# Side-chain swaps in a nanobody designed against a Trueperaceae resolvase

Target, a resolvase from Trueperaceae (possibly a single domain): MVVGIDPGRNVGVAFVQPDGRLEQALIITLDQLATLNIPLGATLVVGGGTGSESVQAVLRQRRLAFVVLDEHGTSLEASTLYFRDHPPRGLKRLIPKGLWWPPRPLDDYAAYAIALRYLAPNAGTSCG

Starting nanobody, numbered sequentially along the chain: QVQLQESGGGLVQAGGSLRLSCATSTHLSSFAAVAWFRQAPGKEREFVAVLHVSVNLTDYANSVKNRFTISRDNAKNTVYLQMNSLKPEDTAVYYCAAAKRFRGYYDEDEFDNWGQGTQVTVSS

Modelled complex:
Amino acid sequence: MVVGIDPGRNVGVAFVQPDGRLEQALIITLDQLATLNIPLGATLVVGGGTGSESVQAVLRQRRLAFVVLDEHGTSLEASTLYFRDHPPRGLKRLIPKGLWWPPRPLDDYAAYAIALRYLAPNAGTSCG
Amino acid sequence: QVQLQESGGGLVQAGGSLRLSCATSTHLSSFAAVAWFRQAPGKEREFVAVLHVSVNLTDYANSVKNRFTISRDNAKNTVYLQMNSLKPEDTAVYYCAAAKRFRGYYDEDEFDNWGQGTQVTVSS
């Protein structure tokens, strides 16, 4: 299992199976991260952006190993993944995809995007 | 097969309190989330509260924040909904629901198992 972590004002967390399936997605505080139950043997992957140092400090204090990845562009990826899982319904389906916006913050789906980047290190080789 | 059974509903005066129970046939750790939904007559079923079991976090609908508290007893495989400062608008059938996966949205389709519901009636 891979646990993606999107640092920031609020912390996004995504629990992702090796095949890329999202098991659980959460938006939590840094204090909640300090006590979050993480499965044994999980790989933790942390985004390198704003707030990353605070997240890393919590994980080090918990003696949890982690990998840091570049999170550039994960906001767009998060939106794409969100609407894949939550397609618009009714008349909203008529709006062009470029104009769709989520009804809430997507810190949890940004964490999902981070986990997926870890799971697919050769994505450029497969051309997509 | 997972079975969910709600109890603790009834008639109460406005301002009163009730505690609902949701007993599960399996250990609570088998779920990512256990939630309460409610459905008033003529209305859509709506989210009330969720317990993220494996990570031990809670969240609430805005209409019940600071009045309702979701909790659990692992030894009894039971999730509770403490409802305080009840209003006539809280009158509904309350449903317990459980999910093995939870993707951060209050959609009924995220929940695999449902109880049969318990009636809560709040008189003015």

All structures and effects described here are computed predictions, plausible but not verified by measurement.

## 1. G104D

The first candidate makes the swap G104D in CDR3, and predicted binding is reduced. In the starting design, the backbone of binder Gly104 hydrogen-bonds to target Arg104. With aspartate there, no reliable binding pose emerges, although its charge might seem to suit the arginine. Glycine takes little room and permits unusual backbone angles, and the loop may need either property. The starting design is kept.

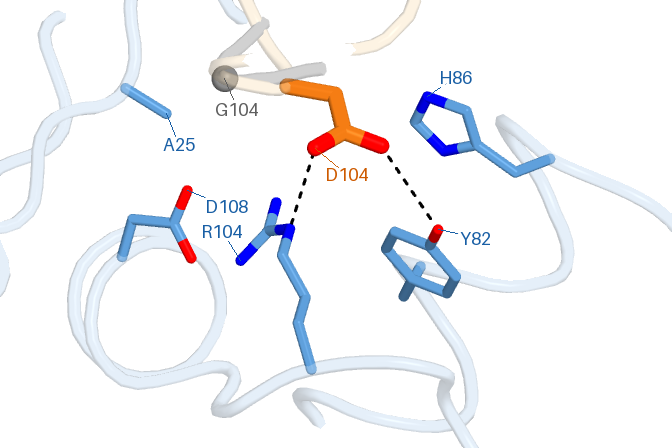
G104D near target Tyr82, His86, Arg104 and Asp108, with the old side chain in gray, the new one in orange and target residues in blue. Here and below, any dashes link polar atoms that lie close in one sampled model; the text counts only contacts that most of the models share.

## 2. S54M, L57F, G104H

Combining S54M and L57F in CDR2 with G104H also reduces predicted binding. Originally, binder Ser54 hydrogen-bonds to target Gln24, and binder Leu57 rests against target Gln32. Methionine lacks serine's hydroxyl, while phenylalanine and histidine add rigid rings. The candidate has no dependable pose, so new contacts cannot be assessed. Losing the glycine may be explanation enough, but the swaps are not separated and none is kept.

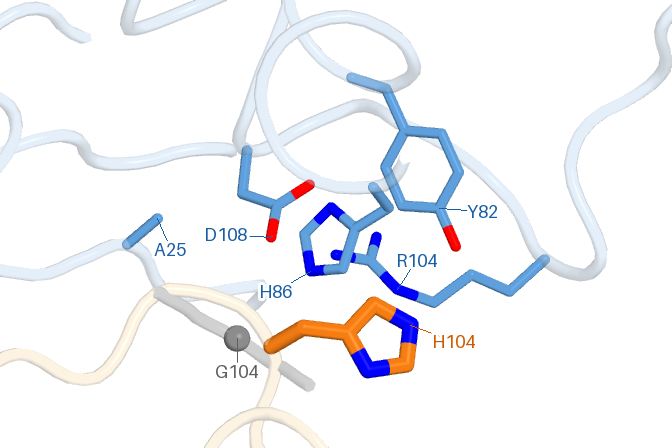
G104H with target Tyr82, His86, Arg104 and Asp108.

## 3. L57Y, G104L

With L57Y and G104L, predicted binding is reduced relative to the starting design. Tyrosine puts a larger, more polar group where binder Leu57 meets the target helix at Gln32, and leucine adds bulk where binder Gly104 bonds through its backbone. The complex is no longer modelled with confidence. Acidic, aromatic and aliphatic replacements for the glycine have now all accompanied this result, which suggests a problem of space or loop shape. Both swaps are dropped.

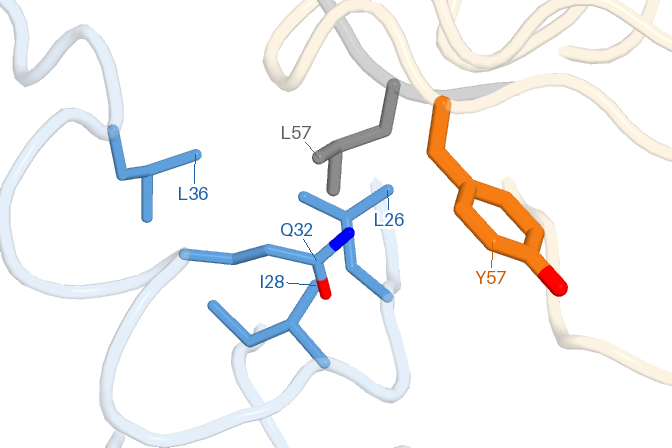
L57Y with target Leu26, Ile28, Gln32 and Leu36.

## 4. S54R, L57H, R103N

Predicted binding is reduced for the candidate carrying S54R, L57H and R103N. Arginine is far longer than the serine that bonds to target Gln24, and histidine is more polar than the leucine against target Gln32. Asparagine lacks the long hydrocarbon stretch with which binder Arg103 probably packs against target Leu22. Less nonpolar contact could contribute, but without a trustworthy pose the cause remains open. The starting design stands.

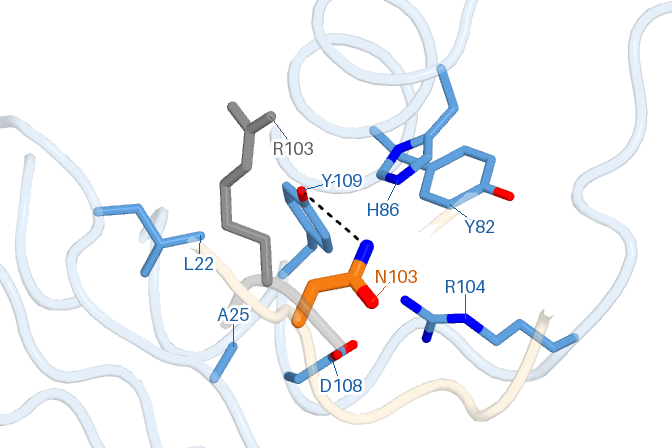
R103N among target Leu22, Ala25, Tyr82, His86 and Tyr109.

## 5. V55I, R101G, F102R

The swaps V55I, R101G and F102R together reduce predicted binding. In the starting design, binder Val55 sits against the hydrophobic target residues Phe15 and Leu36. Binder Phe102 forms backbone-to-backbone hydrogen bonds with Glu23 and Ala25 on a target strand, while binder Arg101 lies near the like-charged target Arg21.

Glycine would remove that repulsion, yet the candidate finds no convincing pose. A more flexible loop, the missing aromatic ring or crowding by isoleucine could each be responsible. None of the swaps is retained.

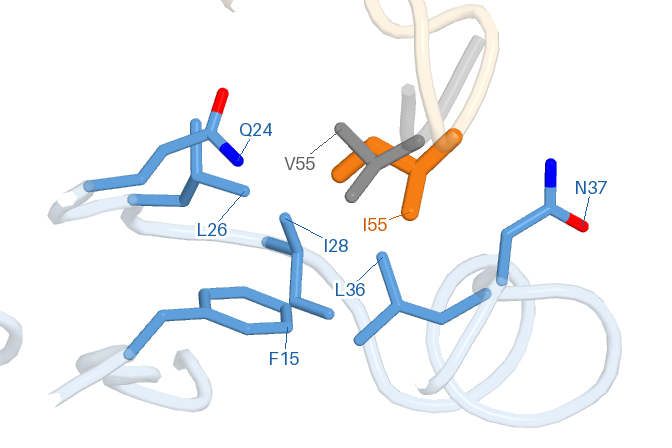
V55I, with the variant laid onto the earlier design's pose, beside target Phe15, Leu26 and Leu36.

## 6. F102Y, D107F, D109E

This candidate makes three CDR3 swaps, F102Y, D107F and D109E, and its predicted binding is reduced. Tyrosine adds only a hydroxyl to the binder residue that pairs with the target strand. Glutamate keeps the charge of binder Asp109, which forms a salt bridge with target Arg89. Binder Asp107 has no lasting contact with the target. The old contacts therefore do not explain why the pose becomes unreliable, and the starting design remains the best design so far.

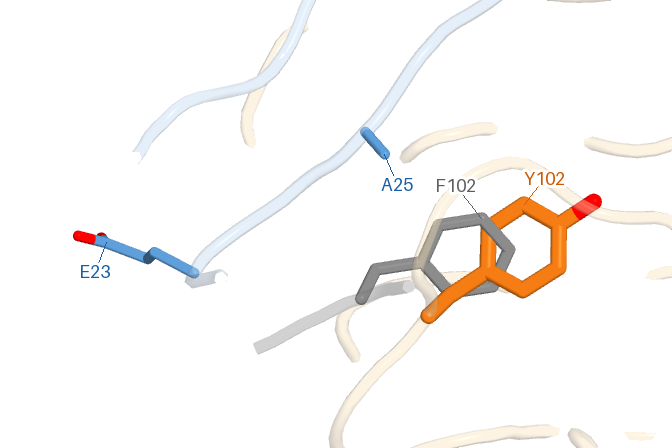
F102Y beside target Glu23 and Ala25.

## 7. S30D, S54K, R103L

S30D, S54K and R103L, one in each CDR, improve predicted binding. The nanobody shifts on the target. Binder position 30, in CDR1, makes no consistent contact before or after. Binder Lys54 gives up serine's hydrogen bond and only brushes target Glu23 and Gln24. Binder Leu103 leaves target Leu22 and lightly grazes target residues Gln24 to Leu26.

Elsewhere, binder Leu57 moves from target Gln32 to Leu36. Binder Phe102 gains packing with target Leu22 and Glu23 but loses its backbone bond to Glu23, and binder Arg101 moves away from target Arg21. The benefit may come from this rearrangement, since the new side chains touch so little. All three swaps are carried forward.

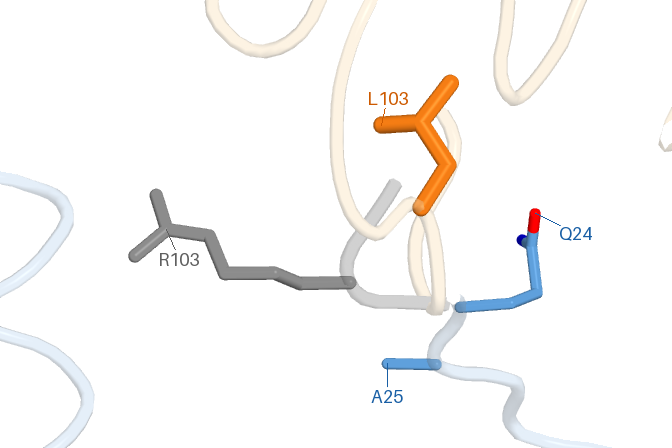
R103L near target Gln24 and Ala25, with the old binder laid onto the new pose.

## 8. R101N, Y105Q

Adding R101N and Y105Q in CDR3 greatly improves predicted binding. Binder Arg101 had only skimmed target Asp85 and His86, whereas Asn101 packs against target Glu23. Binder Tyr105 had rested on target Arg104 and Pro105. Its replacement, Gln105, hydrogen-bonds to target Tyr82 and packs against both Tyr82 and His86, suggesting that an amide suits this polar site.

The pose shifts again. Binder Ala32 meets target Gln24, binder Val55 gains a backbone bond with target Asn37, and binder Leu57 regains target Gln32 while leaving Leu26. Binder Phe102 loses its packing with target Leu22 and Glu23. Neither swap can be credited alone, and both enter the best design so far.

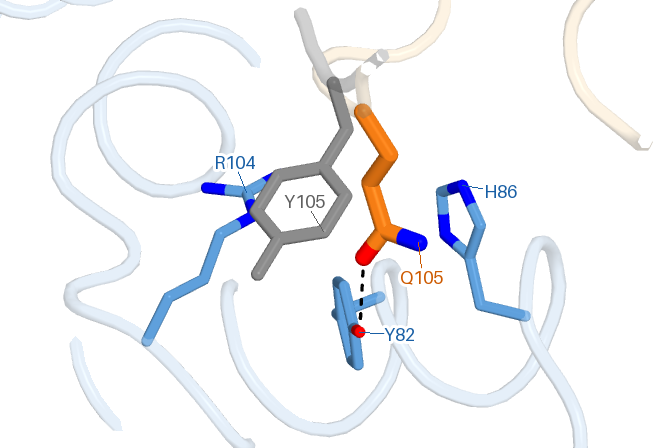
Y105Q with target Tyr82, His86 and Arg104, the old binder laid onto the new pose.

## 9. H52G, G104I, D109S

With H52G, G104I and D109S, predicted binding is sharply reduced. Glycine removes the ring that binder His52, in CDR2, lays against target Leu26. Serine cannot form the salt bridge from binder Asp109 to target Arg89, and isoleucine places a branched side chain at binder position 104. No credible pose remains. Any of these could contribute, and all three swaps are discarded.

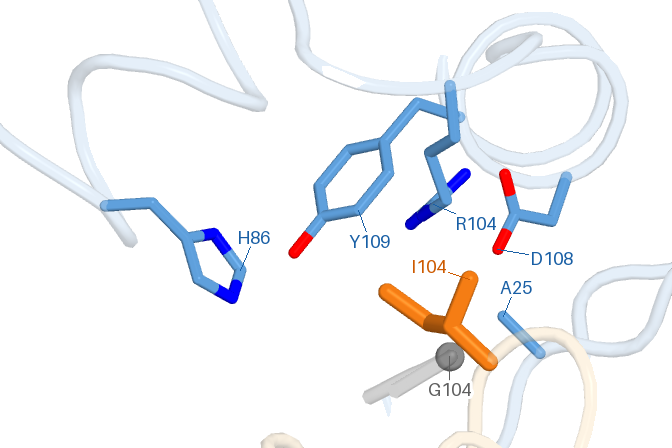
G104I with target His86, Arg104, Asp108 and Tyr109.

## 10. Q105N

On its own, Q105N improves predicted binding. Binder Gln105 hydrogen-bonds only to target Tyr82. Asn105 keeps that bond and adds bonds to target His86 and Arg104, while still packing against His86, though no longer against Tyr82. Asparagine offers the same amide on a chain one carbon shorter, which appears to position it better among these polar partners. The swap is carried forward.

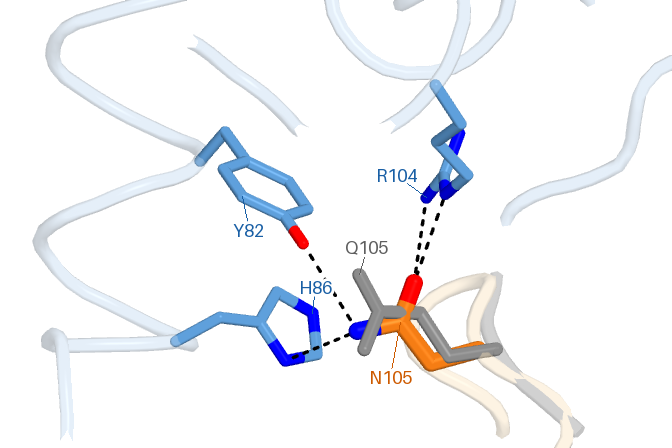
Q105N among target Tyr82, His86 and Arg104.

## 11. A32Y

The CDR1 swap A32Y leaves predicted binding essentially unchanged. Binder Ala32 packs against target Gln24. Tyr32 keeps this contact and also reaches target Glu23, packing against it and forming a hydrogen bond. However, binder Lys54 loses a salt bridge with the same glutamate, and binder Val55 loses its backbone bond with target Asn37. Gains and losses seem to cancel, and the best design so far keeps alanine.

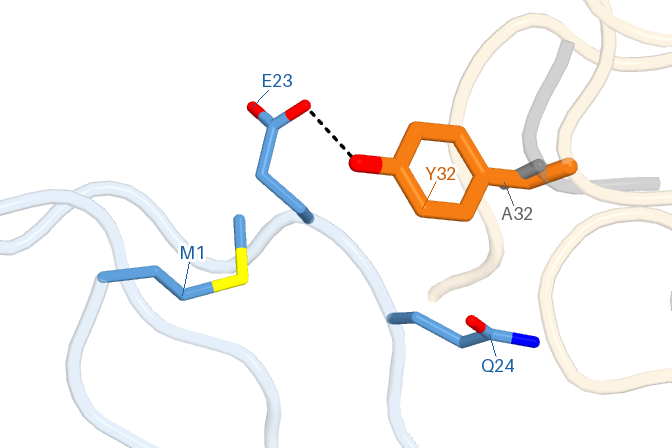
A32Y with target Met1, Glu23 and Gln24.

## 12. V55I, G104Y, N105L

Predicted binding is much reduced when V55I, G104Y and N105L are combined. Binder Val55 nestles against target Phe15, Leu26 and Leu36, where isoleucine would need slightly more room. Tyrosine puts a large ring at binder position 104, and leucine cannot reproduce the side-chain hydrogen bonds of binder Asn105. The candidate has no reliable pose. The CDR3 swaps are plausible causes, so this says little about isoleucine itself. None is kept.

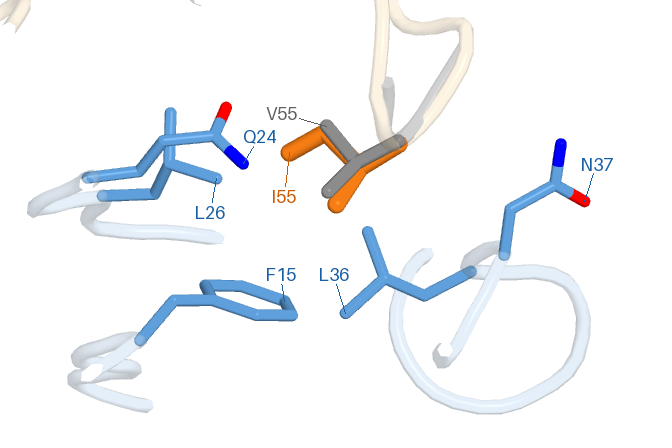
V55I near target Phe15, Leu26, Leu36 and Asn37, with the variant laid onto the earlier design's pose.

## 13. N105D

After N105D, predicted binding is about the same. Binder Asp105 preserves the hydrogen bonds to target Tyr82 and His86, packs against both, and turns the hydrogen bond with target Arg104 into a salt bridge. Binder Lys54 also gains a backbone hydrogen bond to target Asn37. The site seems to accept a short polar side chain whether neutral or acidic, perhaps because the cost of taking a charge out of water offsets the salt bridge. Asparagine stays.

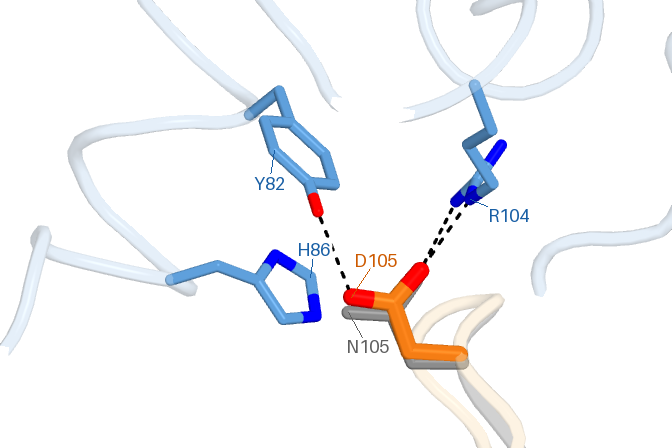
N105D with target Tyr82, His86 and Arg104.

## 14. A32Y, N101R, D109Q

The combination of A32Y, N101R and D109Q improves predicted binding. Binder Tyr32 extends alanine's contact with target Gln24 to Glu23. Binder Arg101 keeps asparagine's packing on target Glu23, adds packing on Arg21 and hydrogen-bonds to the backbone of Leu22. These contacts may outweigh its closeness to the positive charge of target Arg21. Binder Gln109 holds target Arg89 with a hydrogen bond in place of the salt bridge.

As with A32Y alone, the binder loses the salt bridge from Lys54 to target Glu23 and the backbone bond from Val55 to target Asn37. Because that single swap was neutral, the gain probably depends on one or both of the others. All three join the best design so far.

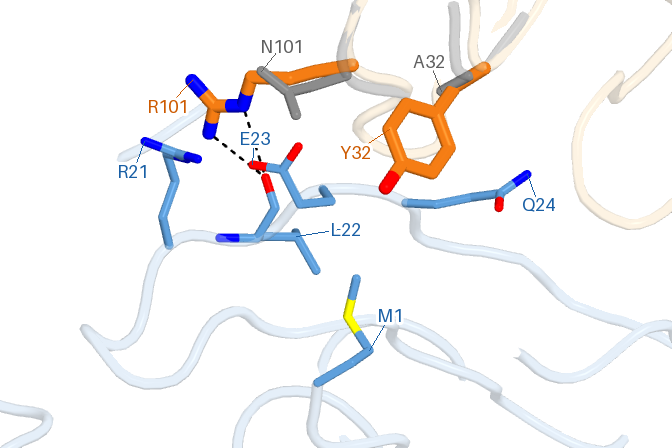
N101R and A32Y with target Arg21, Leu22, Glu23 and Gln24.

## 15. V55W, R101S, G104L

V55W, R101S and G104L strongly reduce predicted binding. Binder Val55 is surrounded by target Phe15, Gln24, Leu26 and Leu36, a space that tryptophan may overfill. Serine is probably too short to make the contacts of binder Arg101, and leucine again replaces binder Gly104. The pose becomes too uncertain to distinguish these effects, and the swaps are set aside.

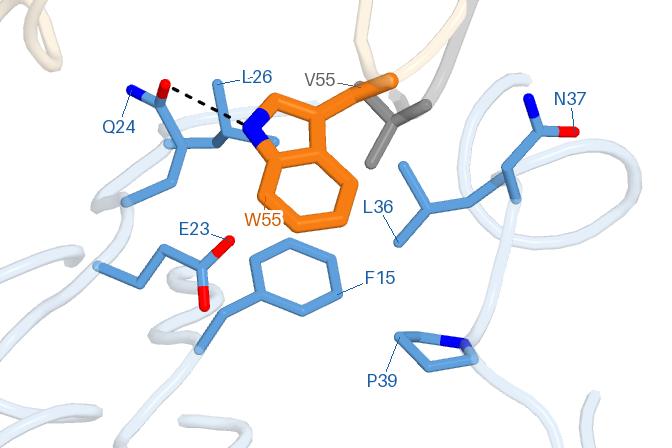
V55W among target Phe15, Gln24, Leu26 and Leu36.

## 16. L57A, N105K, E110S

For the candidate with L57A, N105K and E110S, predicted binding is greatly reduced. Binder Leu57 packs against target Gln32 and Leu36, but Ala57 only grazes target Leu26 and Leu36. Binder Lys105 still lies against target His86, yet makes none of asparagine's hydrogen bonds and brings a positive charge toward target Arg104. Binder position 110, in CDR3, loses a faint contact with target His86.

Binder Val55 and Phe102 both lose target Leu26, and binder Arg101 loses target Glu23. New hydrogen bonds from binder Tyr32, Val55 and Thr58 to target Glu23, Asn37 and Gln32, respectively, evidently do not compensate. The swaps at 57 and 105 are the likelier causes, though neither is isolated, and none of the three is kept.

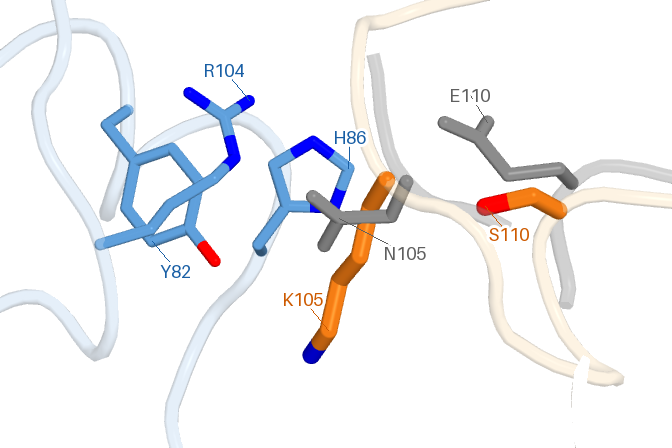
N105K and E110S with target Tyr82, His86 and Arg104.

## The final design and what the target favors

Candidate 14 is the best overall, with a confidently modelled interface and greatly improved predicted binding over the start. Its net swaps are S30D, A32Y, S54K, R103L, Y105N and D109Q.

Final sequence: QVQLQESGGGLVQAGGSLRLSCATSTHLSDFYAVAWFRQAPGKEREFVAVLHVKVNLTDYANSVKNRFTISRDNAKNTVYLQMNSLKPEDTAVYYCAAAKRFLGNYDEQEFDNWGQGTQVTVSS

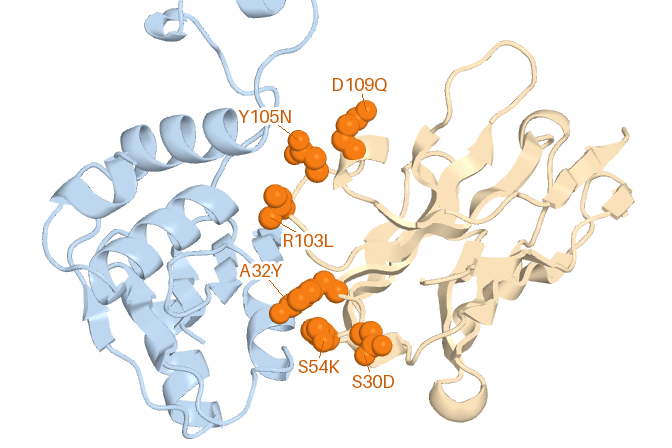
The whole final complex, with the target in pale blue, the binder in pale orange and side chains that differ from the start as orange spheres.

The predictions favor a CDR3 that makes close backbone contacts. Binder Phe102 pairs with the target strand at Glu23 and Ala25, and binder Gly104 bonds to target Arg104. Between them, nonpolar Leu103 packs against target Leu22 and Asp85 and bonds through its backbone to target His86 and Tyr109. At binder position 105, a short polar residue, asparagine or aspartate, best suits target Tyr82, His86 and Arg104.

In CDR2, the predictions favor keeping His52, Val55 and Leu57, moderately sized side chains that cover the hydrophobic patch of target Phe15, Leu26 and Leu36. The edges look more tolerant, with alanine or tyrosine at binder position 32, asparagine or arginine at 101, and aspartate or glutamine at 109 facing target Arg89.

The clearest thing to avoid is a side chain at binder position 104, since every candidate with one loses a reliable pose, including one with no other swap. Leucine or lysine at 105, a larger residue at 55, and alanine or a ring at 57 also accompany reduced predicted binding, although only in combination with other swaps.